How does a binder grip a surface where greasy side chains sit among acidic ones, and exposed backbone needs hydrogen-bond partners? That is the problem posed by this patch of strands and loops on imidazole glycerol phosphate synthase subunit HisH from Scrofimicrobium. The binder is a nanobody, and both chains are numbered sequentially, without an antibody scheme. Every structure and binding effect described here is computed, not measured in a laboratory.

Target: MEEILQTSRTPTMKVAVFDYGAGNVHSACHAIERAGATAILTHDAGIVAHAEAVLVPGVGAFGYVMDRFKSRGGPELVRMCLTENKPVLGICVGMQIFFEESTEKGVHSGLGILSGIVEELPAHKLPHMGWSHVQSAPESRMFTGIGDERFYFVHSYGRLAQPAVLNLAREDTVLVAEAQYSQAFIAAVESGPLWATQFHPEKSGHAGLKLLKNWLAAAGKENE

Starting nanobody: QVQLVESGGGVVQAGGSLRLSCAASGSTSNIAAMAWYRQAPGNVRRLVAAIEVPSGTTNYEDSVRGRFTISRDNAENTVSLQMNSLKPEDTAIYYCNVLQILGSAYSYKNSWGQGTQVTVSS

Predicted structure:
């Protein structure tokens, strides 16, 4: 009997899904729970601030999503999370609002955490809708075990791959993933506690589930 | 680790000039770009000017084009920003930035200086 008798309870990570009124929050919650964490669905930024990790969903036009996000204290919440090294995952338009601006239906400011402009993809057929491969850094924690998989995209606007994506809020390494749809665009970003995807992990089958597990594993290490 | 030391900020009347300087030291290999950003109170940090290291290609925010000039000393890893015809809207903390490529085209490190205040009074 060589095993250590001392056991520690494996904590179930609490993930706040920020319900600011612009996103498919139920699909996000289900995906988080399938990945092995407890989803806390809330519109209260104070409750979100006590979660161990934060998911920022977003669907709809950039300007509308950004207005809803501001109305619930979203910008301050995300900046506080980055200051406290609290993991944040932005999905789809929830990623796009991290950039400096978008040209969707006029010029609208984003959070300016990541450098660059979200603009209409230069393709004949929009939206980009379907399953696409991504190209990522070999050291990516997000894409561990799924670098060769496809992910589900549905968007007409994106951040084109050039110029390089900078973290304007923190001095951190930036890892990007790129996908192709006529031109290369930013499919994902990994920079310290800030992760984001243009694709929908919650709709990307086994690969999306593994991505969320990779995020939760990374988030658990950050909170230790 | 790259250390960035900024200098040259201060208070100036509208229409005046300032020259900012930033020296990069430490682990300075694989620098791909050097830049100046600025942040006004209550706003996000925004690009002012950048210079690509291999090519020397420059890029400017529209509101400063023709008034500001970025230049780099190849021998010293020093980047400068000459700011002419200053306006009250140019008031901000100015940050030096260095971008390094880390092994792959998909991995970057950006380093920031502590910032230097520029105040333009009307």
């Amino acid at each position: 009997m060589e095993e250590i008798l001392q056991t520690s309870r494996t904590p179930t990570m609490k993930v706040a899904v920020f319900d600011y009124g612009a996103g498919n929050v139920h699909s996000a919650c289900h995906a988080i729970e399938r990945a092995g964490a407890t989803a806390i669905l809330t519109h209260d930024a104070g409750i979100v601030a006590h979660a161990e990790a934060v998911l920022v969903p977003g669907v709809g036009a950039f300007g509308y999503v950004m207005d809803r996000f501001k109305s619930r204290g979203g910008p301050e919440l995300v900046r506080m999370c980055l200051t406290e090294n609290k993991p944040v995952l932005g999905i789809c338009v929830g990623m796009q609002i991290f950039f400096e601006e978008s040209t969707e239906k006029g010029v609208h400011s984003g959070l300016g955490i990541l450098s660059g402009i979200v603009e209409e993809l230069p393709a004949h057929k929009l939206p980009h809708m379907g399953w696409s491969h991504v190209q990522s850094a070999p050291e990516s924690r997000m894409f561990t075990g799924i670098g060769d998989e496809r992910f589900y995209f549905v968007h007409s606007y994106g951040r084109l791959a050039q110029p390089a994506v900078l973290n304007l809020a923190r001095e951190d390494t930036v890892l990007v993933a790129e996908a192709q749809y006529s031109q290369a665009f930013i499919a994902a970003v990994e920079s310290g506690p800030l992760w984001a995807t243009q694709f929908h992990p919650e709709k990307s089958g086994h690969a999306g589930l593994k991505l969320l597990k990779n995020w939760l594993a990374a988030a658990g290490k950050e909170n230790e | 680790q790259v250390q960035l030391v900024e200098s040259g900020g201060g208070v100036v009347q509208a229409g005046g000039s300032l020259r900012l300087s930033c020296a990069a030291s430490g682990s300075t290999s694989n620098i791909a770009a050097m830049a100046w950003y600025r942040q006004a109170p209550g706003n996000v940090r925004r690009l002012v000017a950048a210079i690509e290291v291999p090519s020397g290609t420059t890029n400017y925010e529209d509101s400063v084009r023709g008034r500001f000039t970025i230049s780099r000393d190849n021998a010293e890893n020093t980047v400068s920003l000459q700011m002419n015809s200053l306006k009250p809207e140019d008031t901000a903390i100015y940050y030096c930035n260095v971008l390094q490529i880390l092994g792959s085209a998909y991995s970057y490190k950006n380093s920031w200086g502590q910032g230097t205040q520029v105040t333009v009074s009307s």

At the start, the nanobody's CDR3 loop pairs backbone to backbone with target V174 and V176, while its framework residues Y37 and W112 rest against the target loop around L168. Each round makes replacements in the best design so far.

Round 1. Binder S107 hydrogen-bonds to target E139. How does predicted affinity change with S107M?

Result: Predicted affinity rises, and S107M is kept. Methionine trades the hydrogen bond for packing against target E139, T173 and L175, suggesting that this spot suits a nonpolar side chain.

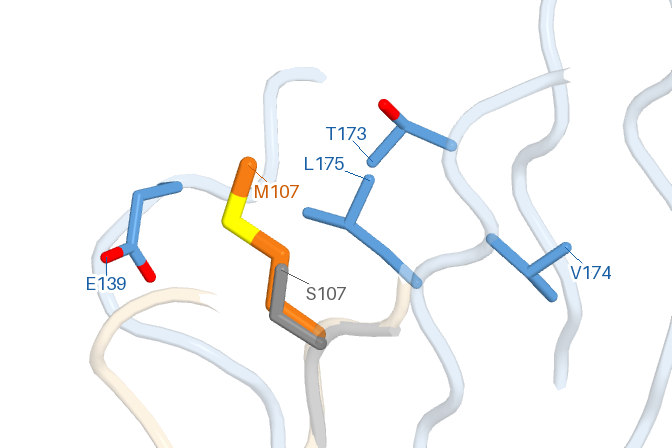
S107M, with the old side chain gray, the new one orange, and target E139, T173, V174 and L175 blue. Dashes in these pictures mark polar contacts in a single prediction; only those that persist from model to model count as bonds in the text.

Round 2. Binder S104 grazes target A137, P138 and E139. Is predicted binding up, down or flat after S104K?

Result: Down in the model, so serine stays. Lysine makes no lasting contact, despite the nearby acid. The contacts offer little explanation for the drop.

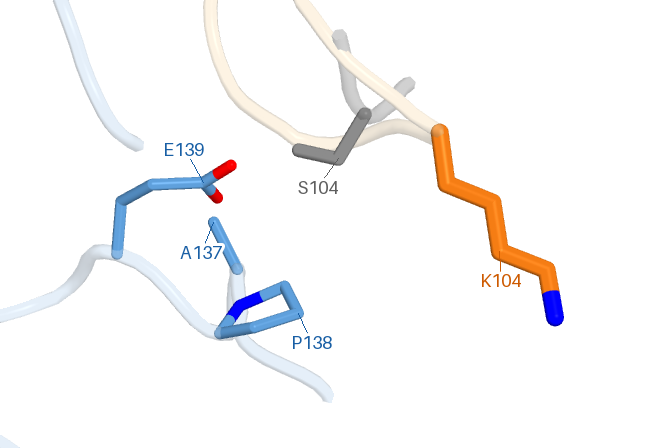
S104K beside target A137, P138 and E139.

Round 3. Binder N110 lies against target L166 and hydrogen-bonds to the N167 backbone. Does N110Y reduce predicted affinity?

Result: Yes, predicted affinity drops sharply, and the replacement is discarded. Tyrosine bonds to the target backbone at L166 and D172, but the pose shifts. Binder Y37 and L99 lose target L166, and binder W112 loses target L168. Accommodating the ring probably costs this hydrophobic packing.

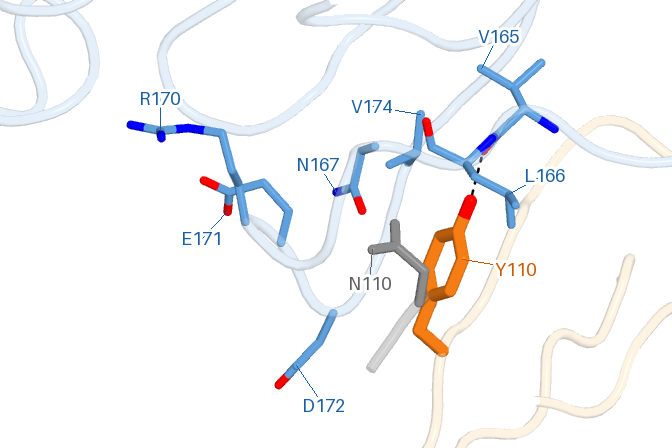
N110Y with target L166, N167, D172 and V174.

Round 4. Binder S104 brushes target A137 to E139, binder K109 brushes target E171 to T173, and binder S111 hydrogen-bonds to target E171. How do S104D, K109S and S111D together affect recognition?

Result: Predicted recognition suffers badly, and none is kept. The model cannot place the nanobody reliably. Adding negative charge near target E139, E171 and D172 may cause repulsion.

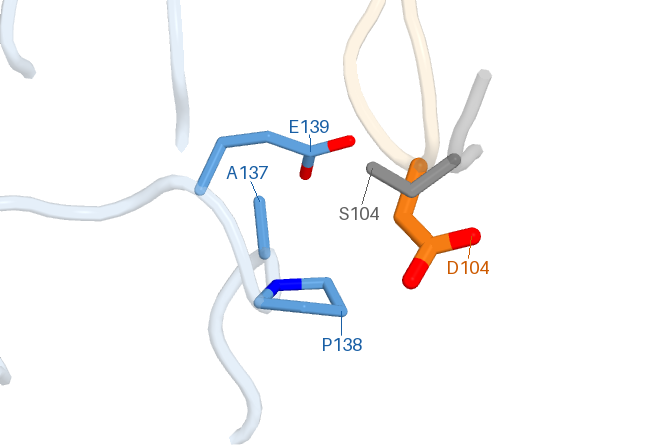
S104D laid onto the earlier pose, near target A137, P138 and E139.

Round 5. Binder L99 touches target L166, and binder L102 skims target E139 and T173. Binder Y108 touches target A164 and pairs with the V174 backbone. What would you expect from L99Y, L102F and Y108H?

Result: A predicted decline, so all are dropped. Y99 reaches target V165 to N167, H108 keeps the backbone bond, and F102 finds no steady partner. The nanobody moves, and its Y37 and W112 leave target L168, which may explain the loss.

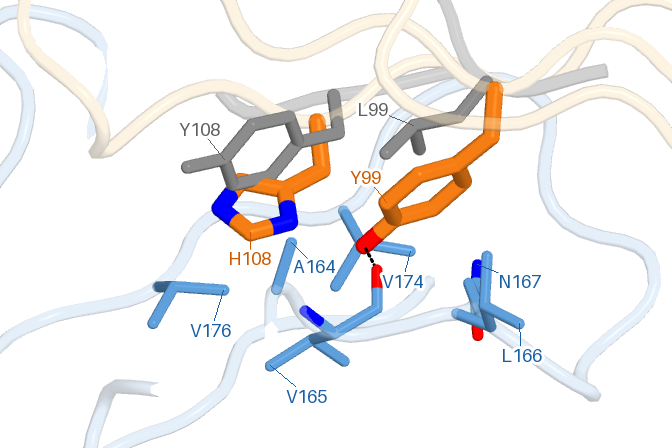
Y108H and L99Y with target A164 to N167, V174 and V176.

Round 6. Binder Y108 contacts target A164 and V174, and binder N110 contacts target L166 and N167. What happens to predicted affinity with Y108M and N110K?

Result: Predicted affinity falls steeply, and neither is kept. M108 meets target V165, V174 and V176, while K110 bonds to the target backbone at A169 and D172. The pose shifts again, and lost framework packing on target L166 and L168 seems to outweigh these gains.

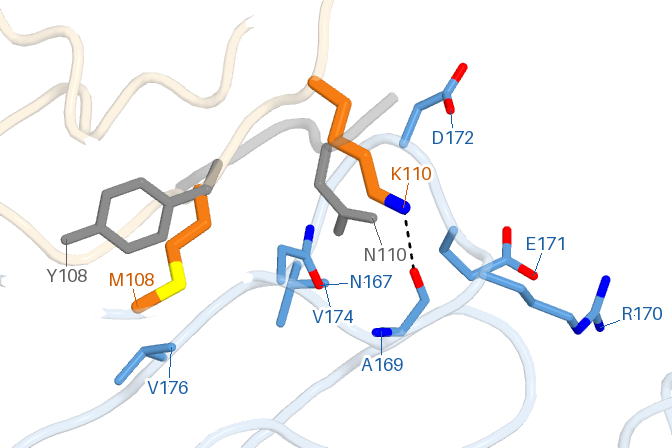
Y108M and N110K with target N167, A169, D172, V174 and V176.

Round 7. Binder Y106 covers target Q135, S136, A137, V176 and E178, while binder L102 only skims the target. Up, down or flat after L102F and Y106Q?

Result: Predicted binding is far down, with no dependable pose, and both are dropped. Polar glutamine may be a poor substitute for the ring's broad packing, though the two replacements cannot be separated.

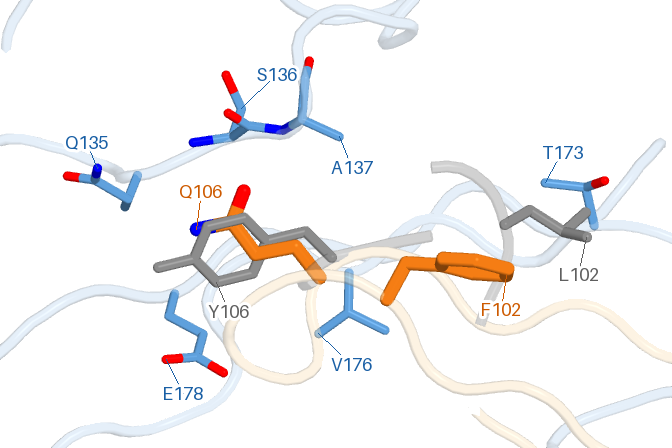
Y106Q and L102F with target Q135 to A137, T173, V176 and E178.

Round 8. Binder L99 rests on target L166, and binder Y108 contacts target A164 and V174. Do L99G and Y108R reduce affinity?

Result: Yes, greatly in the prediction, and neither is kept. No trustworthy pose emerges. Stripping away one hydrophobic side chain and putting a charge in place of another plausibly undermines the packing.

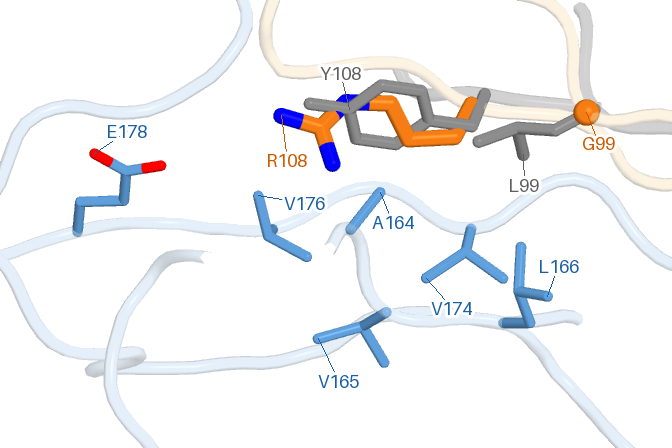
Y108R and L99G with target A164 to L166, V174 and V176.

Round 9. Binder A33, in CDR1, has no steady contact, binder N97 grazes target L166, and binder M107 lies against target E139, T173 and L175. What do A33V, N97V and M107A do to recognition?

Result: Predicted recognition looks essentially the same, so the best design so far stands. Neither valine makes steady contact, A107 touches only lightly, and binder W112 gains a backbone hydrogen bond to target E171. Either methionine's bulk is dispensable or the other changes compensate.

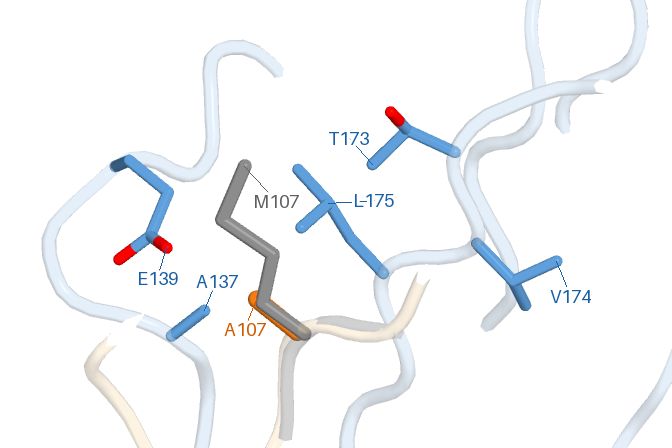
M107A with target A137, E139 and T173 to L175.

Round 10. Binder N97 grazes target L166, and binder Y106 spans target Q135 to A137, V176 and E178. What would you anticipate from N97V and Y106L?

Result: A predicted improvement, and both carry forward. V97 packs against target L166, while L106 keeps tyrosine's partners and its backbone bond to target V176. An aromatic ring appears unnecessary, and valine may suit the neighbouring leucine, but neither replacement earns the credit alone.

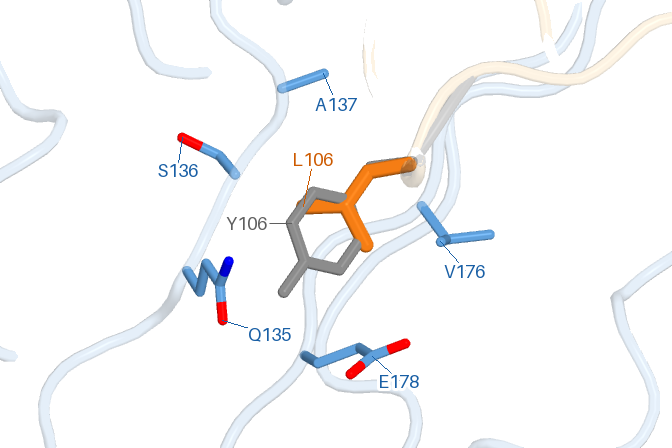
Y106L with target Q135 to A137, V176 and E178.

Round 11. Binder S29 in CDR1 and P54 in CDR2 make no steady contact, while binder N110 engages target L166 and N167. How does predicted affinity respond to S29F, P54A and N110Q?

Result: Predicted affinity rises, and all three are kept. Q110 holds the old contacts and adds a hydrogen bond to the target R170 backbone, although binder S111 loses its bond to target E171. F29 and A54 remain uninvolved, so glutamine's longer reach is a likely but unproven cause.

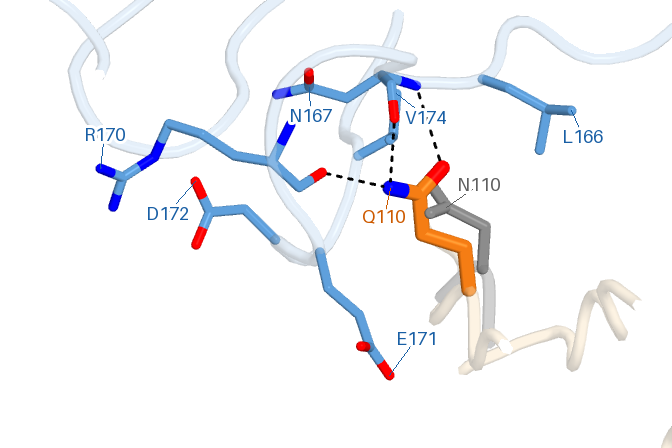
N110Q with target L166, N167, R170 and E171.

Round 12. Binder S104 still brushes target A137 to E139. Is binding up, down or flat after S104N?

Result: Flat in the prediction, and serine stays. Asparagine skims target A137 and P138, and binder Y108 loses a contact with target V176. This peripheral position seems to tolerate a small neutral alternative.

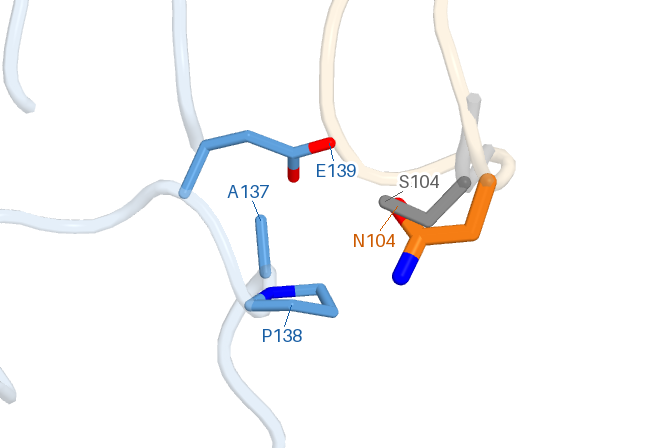
S104N beside target A137, P138 and E139.

Round 13. Binder L106 lies across target Q135 to A137, V176 and E178. Does L106S reduce affinity?

Result: Yes, predicted affinity decreases, so leucine stays. Serine keeps the backbone bond but loses target Q135, S136 and E178. Side-chain coverage apparently matters in addition to strand pairing.

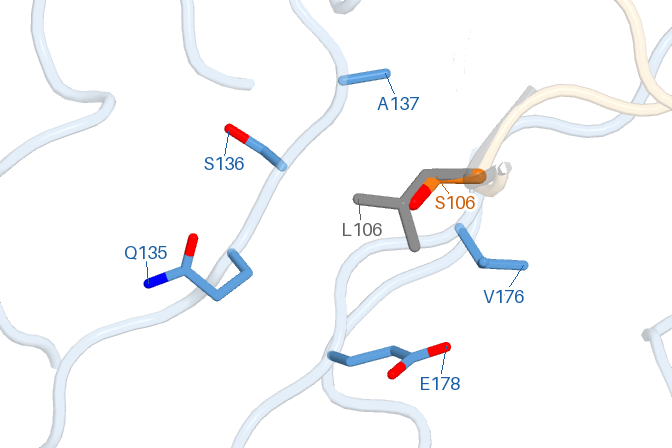
L106S with target Q135 to A137, V176 and E178.

Round 14. Binder Q110 touches target L166 and bonds to the N167 and R170 backbone. How does Q110R affect recognition?

Result: Predicted recognition suffers greatly, and glutamine stays. Arginine forms a salt bridge and a backbone bond with target D172, but the bond to target R170 disappears and binder W112 comes off target E171. Like tyrosine and lysine, it may be too large for this loop, however attractive its new contacts look.

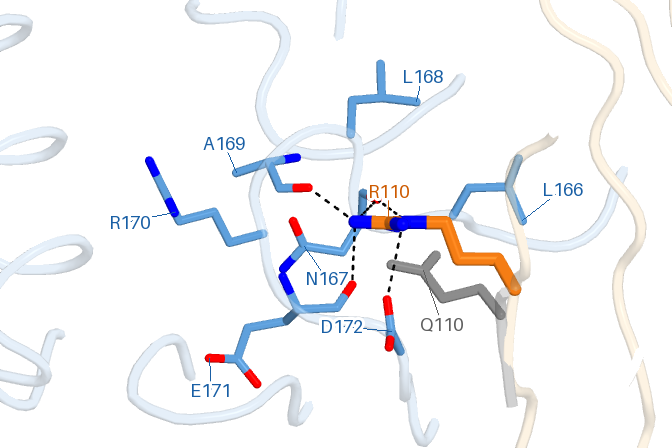
Q110R with the target loop from L166 to D172.

Round 15. Binder L99 touches target L166. Binder Y108 now sits against target A164, V165, V174 and V176, bonding to the V165 and V174 backbone. What would you expect from L99F and Y108P?

Result: A large predicted decline, with no reliable pose, and both are dropped. Proline lacks a backbone NH and fits strands poorly, so it may break the pairing, though F99 could contribute.

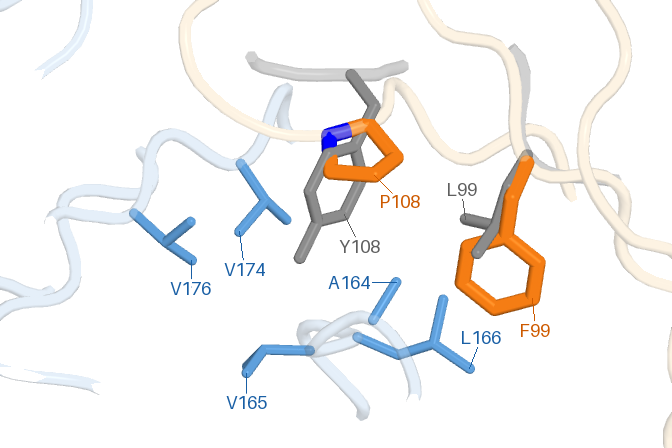
Y108P and L99F laid onto the earlier pose, with target A164 to L166, V174 and V176.

Round 16. Binder L99 meets target L166, while binder L106 and Y108 pack along the target strand at V176 and V174. How does predicted affinity change with L99K, L106M and Y108R?

Result: Predicted affinity falls sharply, and none is kept. The model finds no convincing placement. Positive charges facing the target's leucine and valines are a plausible cause.

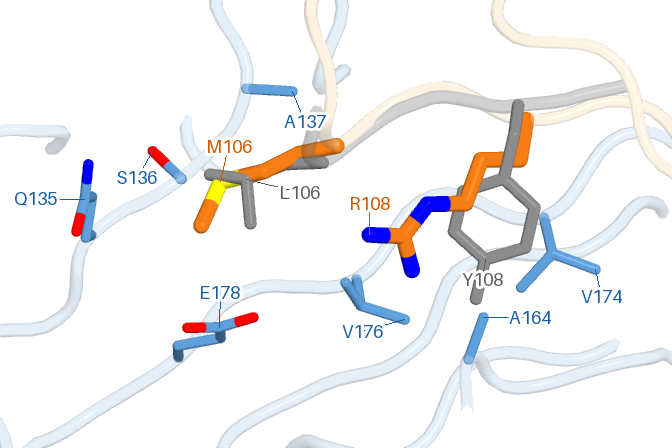
L106M and Y108R with target Q135 to A137, A164, V174, V176 and E178.

The best design overall comes from round 11 and carries S29F, P54A, N97V, Y106L, S107M and N110Q. It is predicted to bind far better than the start, with moderate confidence in its interface.

Final nanobody: QVQLVESGGGVVQAGGSLRLSCAASGSTFNIAAMAWYRQAPGNVRRLVAAIEVASGTTNYEDSVRGRFTISRDNAENTVSLQMNSLKPEDTAIYYCVVLQILGSALMYKQSWGQGTQVTVSS

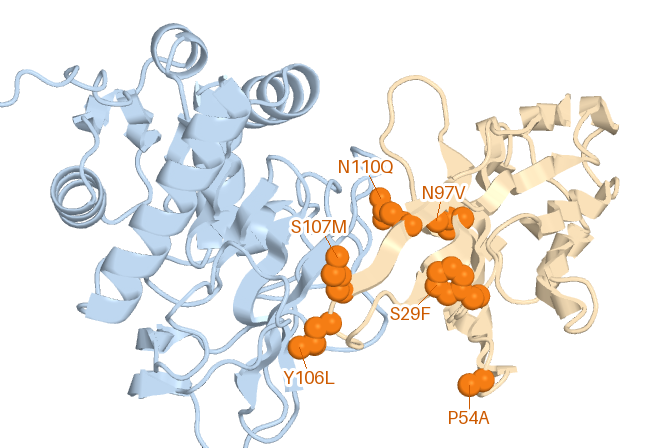
The final complex, with the target pale blue, the binder pale orange, and side chains that differ from the start as orange spheres.

What does this target want from a binder? The predictions favor a CDR3 whose positions 106 and 108 pair with the backbone of target V176 and V174. They favor leucine's broad packing at 106, a nonpolar residue such as methionine at 107, and a neutral amide at 110, where glutamine reaches further along the target loop's backbone. Binder Y108 and L99 look worth keeping, although they are only ever replaced in combination. Binder Y37, V97, L99 and W112 supply hydrophobic cover for target L166 and L168.

The predictions disfavor serine at 106, lysine at 104, bulky or long basic residues at 110, and combinations that make CDR3 more acidic or put charge or proline at 108. New hydrogen bonds appear to be a poor trade when they pull the framework away from the target's leucines.